The binder covers a patch of a ligand-binding SRPBCC domain-containing protein from Halieaceae: the strand at the target's N-terminus, the sheet and loop beside it, and an arginine-rich helix. The binder itself is an 82-residue minibinder.

Target sequence: MPGFVFSSTLALPLADASARLLRPPAVNAELGPWLRMTMPAPWGERPLPDWPVGRPLFRSVILLLGVLPLDLHHFRLEATGEAGFYERSSSLVMRSWRHKRLLRAAPGGTLVEDRVVFACRLPGLGSLLAPVYRAVFRHRHRRLRRWYAQVGKQAP

Starting binder sequence: EKYASLRALITALDEYAVKNGIDLIFAITFDEDGDAISADIFVSGATEDFLEYAKKSIKDLGLKIESFSYDKDTGTAKIRVV

Structure prediction before any mutation:
Amino acid sequence: MPGFVFSSTLALPLADASARLLRPPAVNAELGPWLRMTMPAPWGERPLPDWPVGRPLFRSVILLLGVLPLDLHHFRLEATGEAGFYERSSSLVMRSWRHKRLLRAAPGGTLVEDRVVFACRLPGLGSLLAPVYRAVFRHRHRRLRRWYAQVGKQAP
Amino acid sequence: EKYASLRALITALDEYAVKNGIDLIFAITFDEDGDAISADIFVSGATEDFLEYAKKSIKDLGLKIESFSYDKDTGTAKIRVV
């Protein structure tokens, strides 16, 4: 199954990164303005470390520009905590979607690592969608870098 | 092997970048068998000194630059490593 890892070091302490990044509104802030995932109550109002694991939790519509439905994502966590989460989901498009986000203390603040491995339901679609999902995660990390840039951008 | 070399590269470049206010995004691509095949390094706030350090670090770890671009006007760079 195709996969990739994205990583960046953010200029804030681990506890602050955990508190800020592991929330549903923060996930959508990373995806914006291009994509949005619907997050029904009560899950949209709770930090991801507080979500139950091991069972299907809710269905999320993935929207392009807030309006065009692209997929129906069946959200499920295998693990979650203050250091990140391990998602094991499926969708109308994906037979399996595995996403692990890990936060670790590092020189300069917090290393954020996103590992993704997926398989599409249609044979061959994975090679077409792999560059799309790499671009999505590059975009997410570009937004995180912009918000939590290293020391030189924080000085003034 | 390659994954270990790419991780060592990430560590070295990230340490330099943190000290010098440079922003990096690292992306490792895996093939169908789960083996690392390439990495992309996206740089914001690139300096000539950083890029020289990156090229040396890539070479010292036995990795090869497949492509390299640097836009001096925006201070952005992309390095593809194999």

Every structure and every effect on binding here is a computed prediction, not a measurement.

At the start, the binder's first strand pairs with the target's, as binder Phe26, Ile28 and Phe30 make backbone hydrogen bonds with target Ser7, Val5 and Gly3. The binder's first helix lies against the neighbouring sheet and loop. Each step mutates the running best, the top-ranked binder so far.

## Step 1: S44D

Does S44D weaken or strengthen binding to the target?

Result: It strengthens predicted binding. Ser44, on the binder's second strand, has no lasting contact with the target, whereas Asp44 rests against target Arg145 and forms a salt bridge with it. A negative charge plausibly suits this arginine-rich helix. S44D is carried forward.

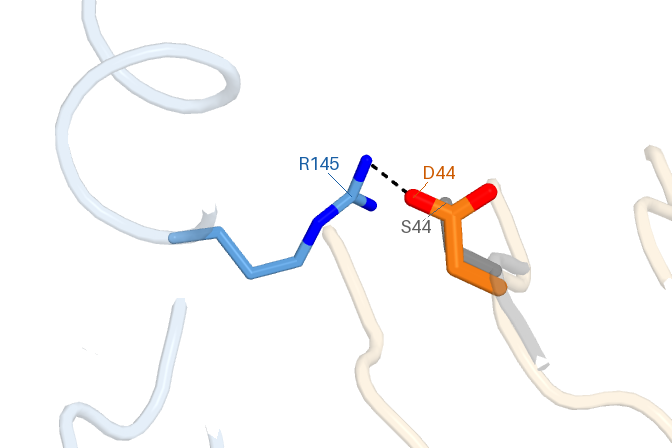
S44D beside target Arg145, with the old side chain in gray, the new one in orange and the target's residues in blue. In every panel, a dashed line is a polar contact in that particular model; the text counts only contacts that most of the models share.

## Step 2: A27T

Can you tell whether A27T improves or worsens binding?

Result: It greatly worsens predicted binding. Ala27, on the binder's first strand, sits against target Phe6, and with threonine the binder can no longer be placed reliably. The space is probably too tight for a branched side chain. Alanine stays.

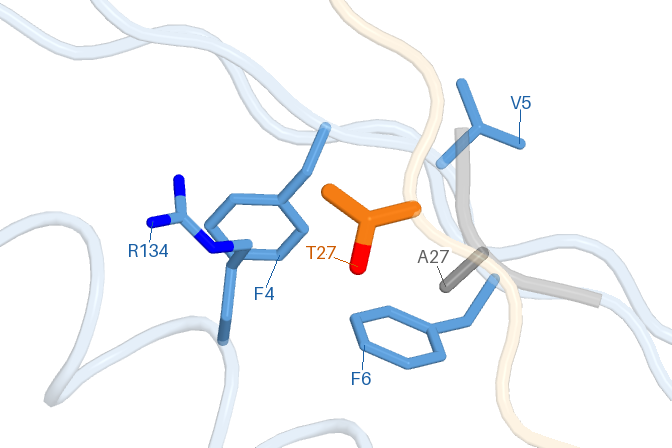
A27T with target Phe4, Val5, Phe6 and Arg134.

## Step 3: F42Y

Following F42Y, how does the binder compare with the running best?

Result: It is predicted to bind comparably. Either ring at this second-strand position lies against target Arg138, so the hydroxyl seems to add little. Binder Asp23 also picks up a contact with target Val151, but the mutation is not kept.

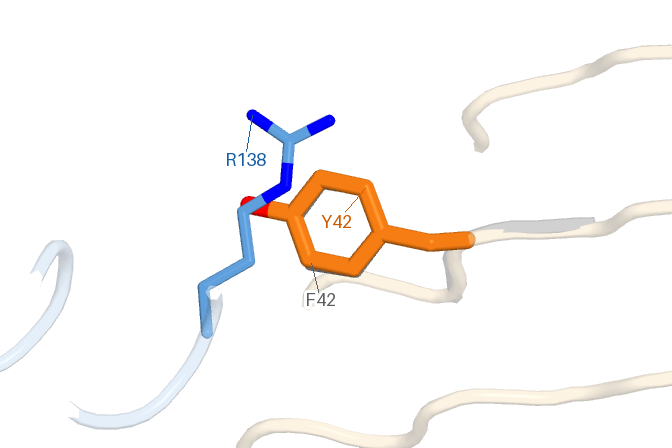
F42Y beside target Arg138.

## Step 4: E32M

In short, what is the expected effect of E32M on binding?

Result: Essentially none is expected. This binder loop residue keeps its backbone hydrogen bond to target Met1, and methionine adds contact with target Met1 and Pro2. Packing against a chain end, which is often mobile, may be worth little. Glutamate stays.

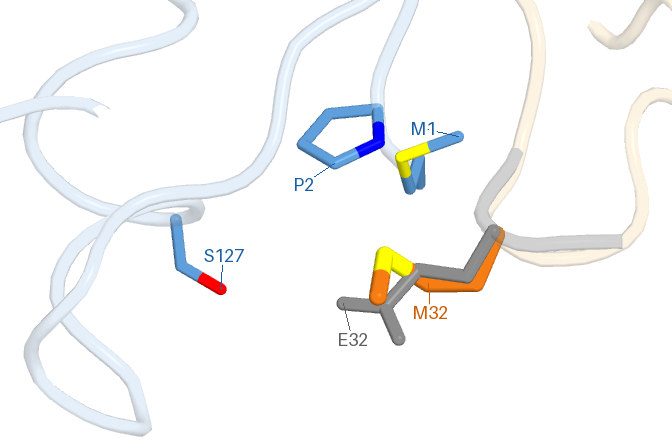
E32M with target Met1, Pro2 and Ser127.

## Step 5: T29I + F30L

Should we expect T29I + F30L to leave binding intact, or change it?

Result: Expect a change for the better. On the binder's first strand, Leu30 keeps the backbone bond to target Gly3 and lies against target Gly3, Phe4 and Val5, as phenylalanine does. Binder Thr29 grazes target Gly3 and Arg134, and isoleucine also brushes target Phe4.

Elsewhere, binder Asp23 trades its contacts with target Ala149 and Gln150 for a salt bridge to target Arg145, against which binder Asp44 no longer packs. The strand may settle into a better fit, but neither mutation can be credited alone. Both are carried forward.

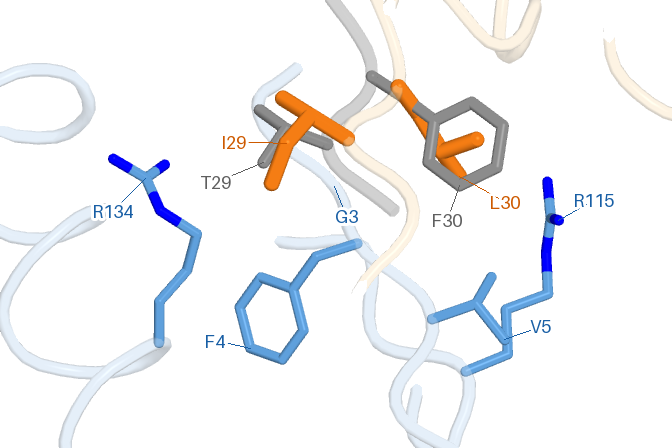
T29I + F30L with target Gly3, Phe4, Val5, Arg115 and Arg134.

## Step 6: E48D

Does E48D reduce binding?

Result: No, predicted binding holds. Neither acid at this position in the binder's second helix makes steady contact with the target, and the charge is unchanged. The running best stands.

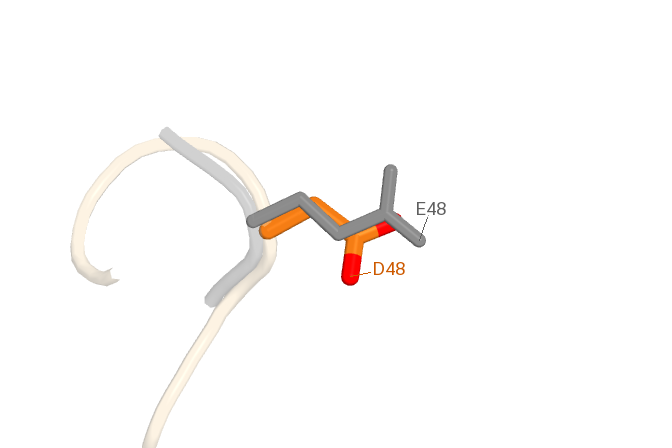
E48D, with no target residue near enough to draw.

## Step 7: I28E + E32G

Does I28E + E32G weaken or strengthen binding?

Result: It sharply weakens predicted binding. In the running best, Ile28 pairs with the backbone of target Val5, while binder Glu32 only skims target Met1. The variant has no dependable placement. Glutamate may destabilize the pairing strand, or glycine may loosen the loop, and this step cannot separate the two. Both are dropped.

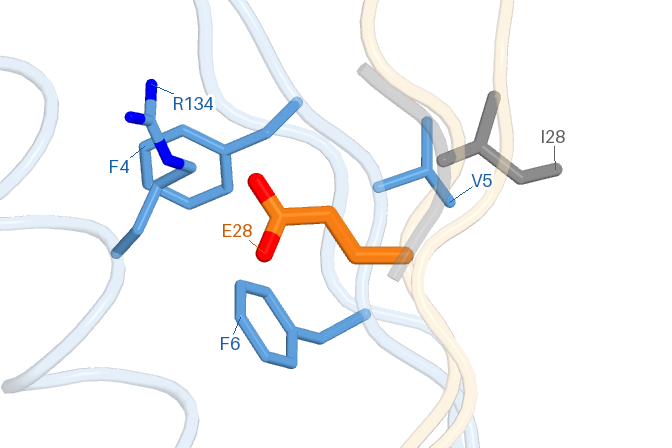
I28E, laid onto the earlier design's pose, with target Phe4, Val5, Phe6 and Arg134.

## Step 8: N20H

Can you tell whether N20H improves or worsens binding?

Result: Neither; the prediction looks neutral. Asn20, in the binder's first helix, only brushes target Lys153, and histidine finds no steady partner, so little appears to be at stake. Asparagine stays.

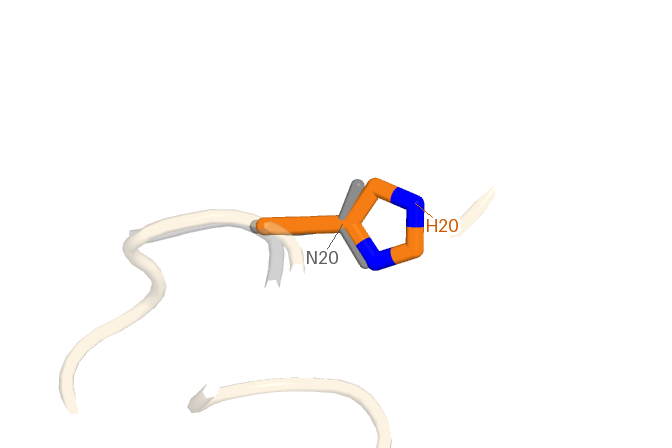
N20H, with no target residue close enough to show.

## Step 9: G21D + I28W

Following G21D + I28W, how does the binder compare with the running best?

Result: It is predicted to bind far worse. In a binder loop, Asp21 loses glycine's faint contact with target Gly152 and Lys153. Binder Trp28 keeps the backbone bond to target Val5 and adds packing against target Val5 and Ser7, while binder Leu30 and Gly34 gain contacts with target Arg115.

These contacts do not explain the loss. The loop may need glycine's flexibility, or tryptophan may be too bulky. Neither mutation is kept.

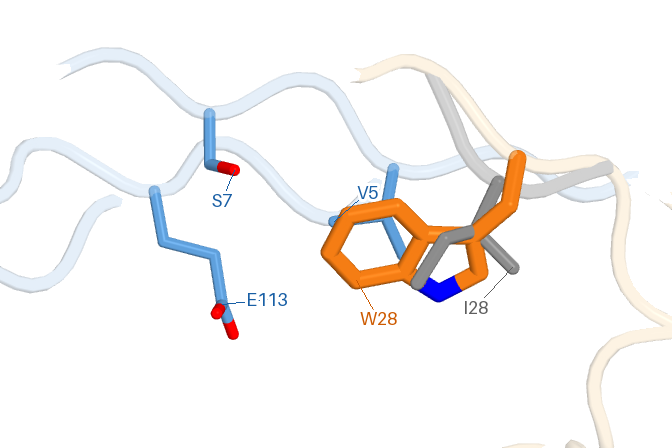
I28W with target Val5, Ser7 and Glu113.

## Step 10: F42V

Briefly, what is the expected effect of F42V?

Result: It is expected to diminish binding greatly. Binder Phe42 lies against target Arg138, and with valine the binder's position becomes uncertain. Since tyrosine is tolerated here, the arginine probably needs a broad aromatic face to rest on. Phenylalanine stays.

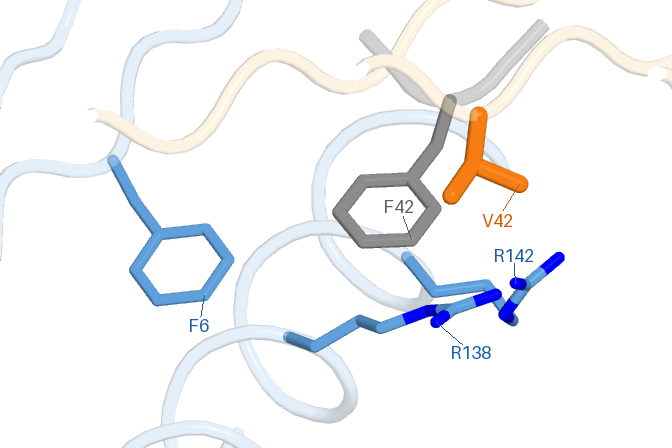
F42V with target Phe6, Arg138 and Arg142.

## Step 11: I25V

Should we expect I25V to leave binding intact, or change it?

Result: Expect a change for the worse. From the binder's first strand, Ile25 reaches target Phe6, His141, Arg142 and Arg145, spanning strand and helix. Valine, a carbon smaller, loses target Arg145 and probably underfills the site. Binder Val18 also loses touch with target Gly108. Isoleucine stays.

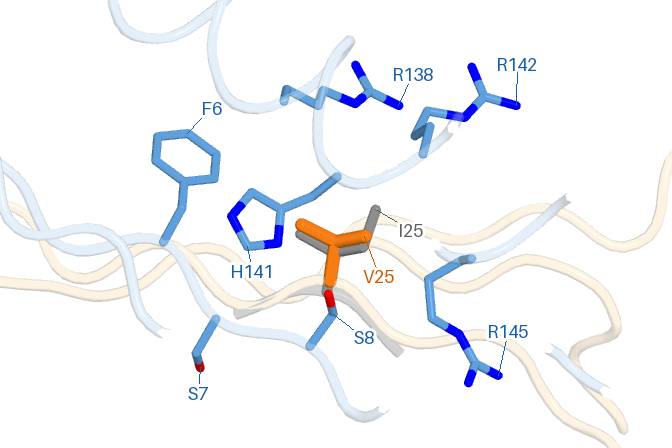
I25V among target residues including Phe6, His141, Arg142 and Arg145.

## Step 12: I25L + A27S

Does I25L + A27S reduce binding?

Result: Yes, predicted binding falls steeply. Both original side chains touch target Phe6, and the variant cannot be placed with confidence. Leucine's different branching or serine's polarity could each disturb that hydrophobic fit. Both mutations are dropped.

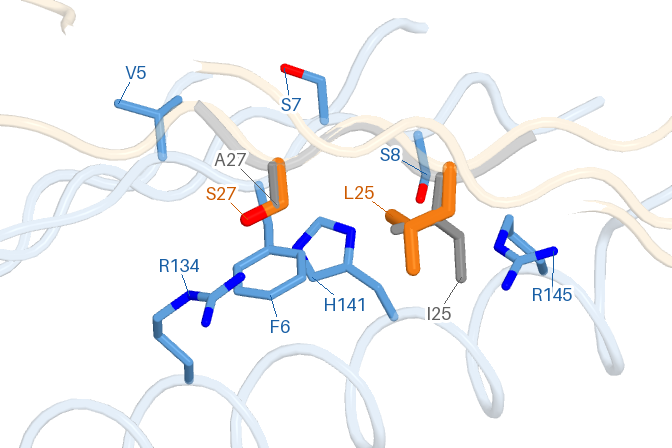
I25L + A27S among target residues including Phe6, His141 and Arg145.

## Step 13: A27R

Does A27R weaken or strengthen binding?

Result: It severely weakens predicted binding. Alanine's contact with target Phe6 gives way to a complex with no reliable arrangement. As with threonine, lack of room is the likely cause, and a positive charge near the target's arginines may add to it. Alanine stays.

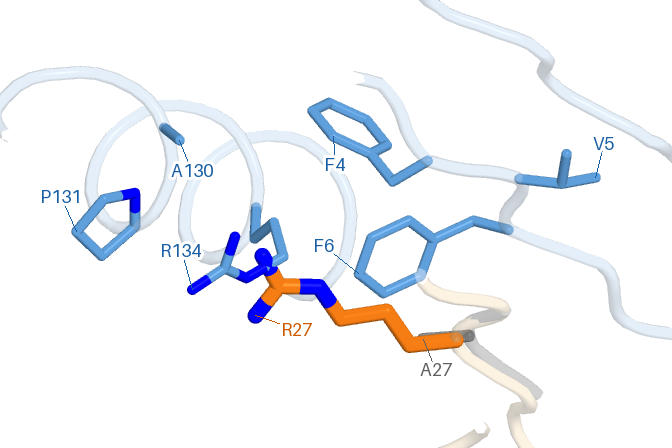
A27R, laid onto the earlier design's pose, with target residues including Phe4, Phe6 and Arg134.

## Step 14: L24F + I25F

Can you tell whether L24F + I25F improves or worsens binding?

Result: It makes predicted binding much worse. On the binder's first strand, Leu24 only skims target Ser7, Ser8 and Arg145, while binder Ile25 nestles between the target's strand and helix. With both enlarged, no trustworthy placement emerges. Crowding at position 25 is plausible, though neither mutation is tested alone. The running best stands.

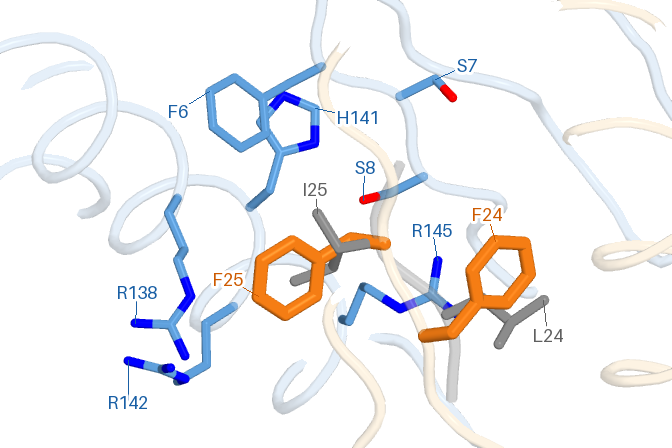
L24F + I25F among target residues including Phe6, Ser7, His141 and Arg145.

## Step 15: I22H + E32N

Following I22H + E32N, how does the binder compare with the running best?

Result: Its predicted binding is comparable. Both positions lie in binder loops. Isoleucine grazes target Arg145, Gln150 and Lys153, of which histidine keeps only Gln150. Binder Asn32 turns a light touch on target Met1 into a hydrogen bond to its backbone. These peripheral changes may be minor or may cancel, and neither is kept.

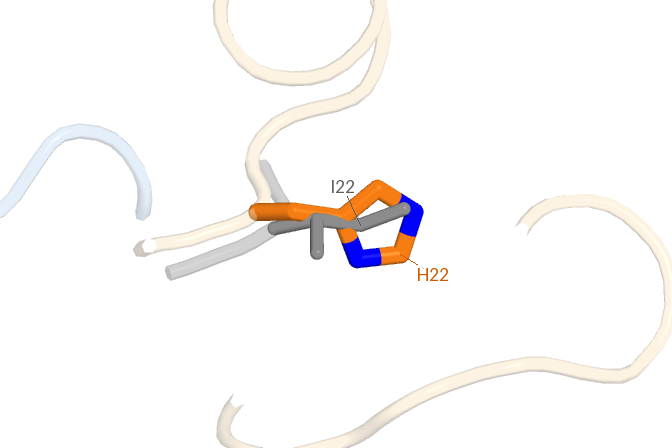
I22H, with no target residue near enough to draw.

## Step 16: F26H

What should F26H do to binding?

Result: It is expected to have little effect. Histidine preserves the binder strand's backbone bond to target Ser7. Binder Asp14 loses its hydrogen bond to target Thr9 at no apparent cost. Phenylalanine stays.

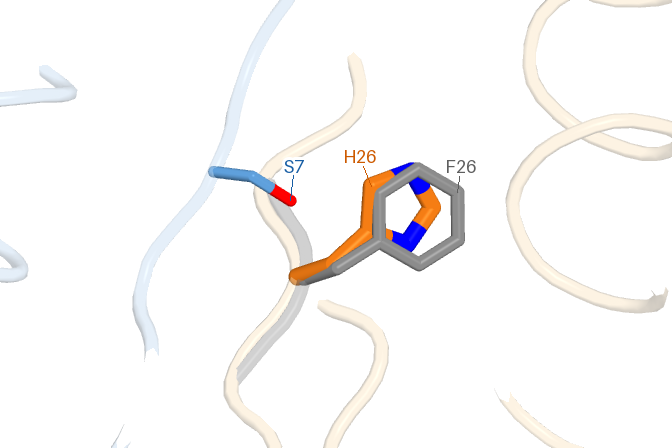
F26H beside target Ser7.

## Step 17: F26V

Should we expect F26V to leave binding intact, or change it?

Result: Expect a change for the worse. The backbone bond to target Ser7 survives, and binder Glu32 and Gly34 gain contacts with target Met1 and Arg115, respectively, so the contacts offer no explanation. Because histidine is tolerated, a flat ring here may help support the binder's own structure. The mutation is dropped.

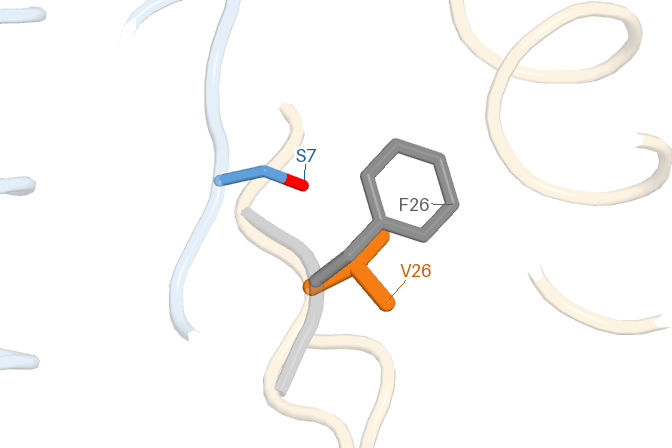
F26V beside target Ser7.

## Step 18: R7N + D23W

Does R7N + D23W reduce binding?

Result: Yes, it reduces predicted binding. Arg7, in the binder's first helix, forms a salt bridge with target Glu113 despite the like charge of target Arg104 nearby, and asparagine engages neither. On the binder's first strand, Trp23 lies against target Arg145 and Ala149 but gives up aspartate's salt bridge to that arginine, which pairs with binder Asp44 in this variant. Either lost charge pair could account for the decline. Neither mutation is kept.

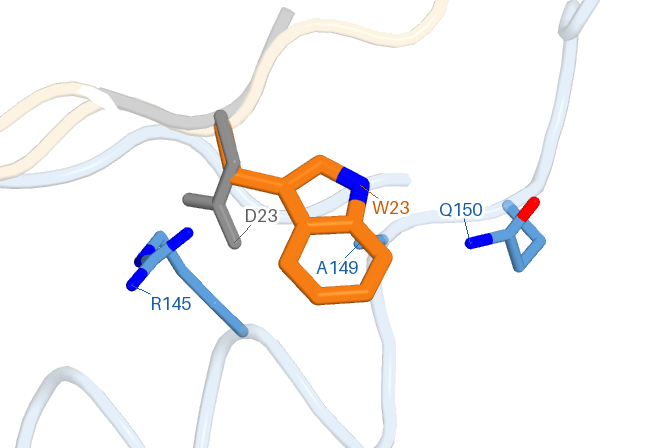
D23W with target Arg145, Ala149 and Gln150.

## Step 19: I10R

Does I10R weaken or strengthen binding?

Result: It strengthens predicted binding. Ile10, in the binder's first helix, hardly reaches target Ser7. Arginine lies against that serine, hydrogen-bonds to it, and takes over the salt bridge to target Glu113 from binder Arg7. Its reach and charge apparently outweigh the nearness of positive target Arg104.

Meanwhile, binder Val18 shifts from target Gly108 to Thr9, and binder Glu32 settles against target Met1. I10R is carried forward.

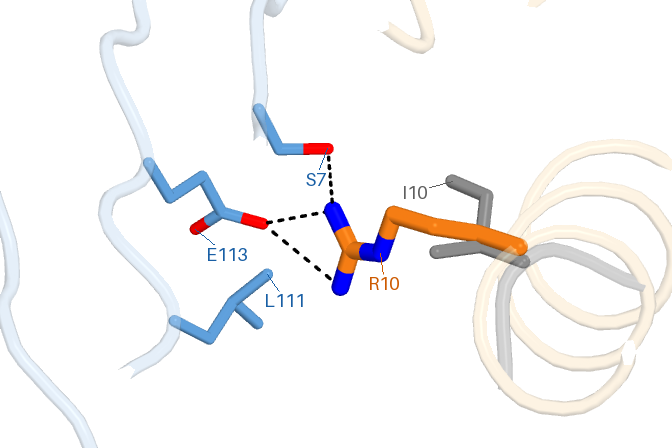
I10R with target Ser7, Leu111 and Glu113.

## What does this target want?

The overall best design carries I10R + T29I + F30L + S44D. It is predicted to bind far better than the start, with a confidently modelled interface.

Final binder sequence: EKYASLRALRTALDEYAVKNGIDLIFAIILDEDGDAISADIFVDGATEDFLEYAKKSIKDLGLKIESFSYDKDTGTAKIRVV

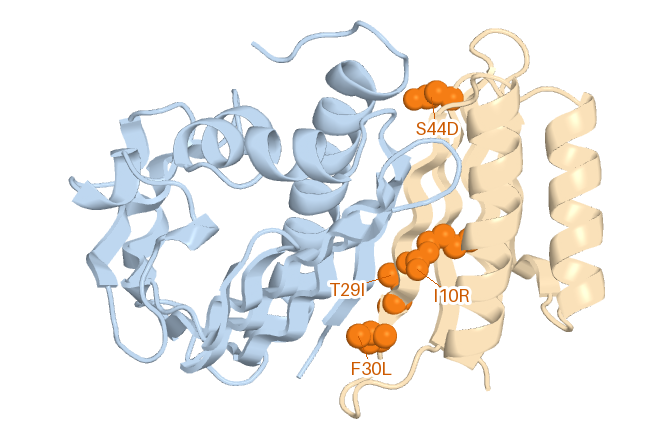
The final complex, with the target in pale blue, the binder in pale orange and the side chains that differ from the start as orange spheres.

The predictions favor a binder strand that pairs with the target's through backbone bonds at binder positions 26, 28 and 30. They prefer a ring at 26, and isoleucine at 29 together with leucine at 30. At the core, they favor binder Ile25 between target Phe6 and the helix, a small alanine at binder position 27, and an aromatic side chain at binder position 42 against target Arg138.

Around that core, they favor complementary charges: binder Asp23 and Asp44 near target Arg145, with Asp23 holding the salt bridge in the final model, and binder Arg10 reaching target Ser7 and Glu113. Single mutations at binder positions 20, 32 and 48 make little predicted difference.

The predictions argue against enlarging binder Ala27 or putting valine at binder positions 25, 26 or 42. Replacing binder Ile28 or Asp23 also looks risky, though that evidence comes only from paired mutations.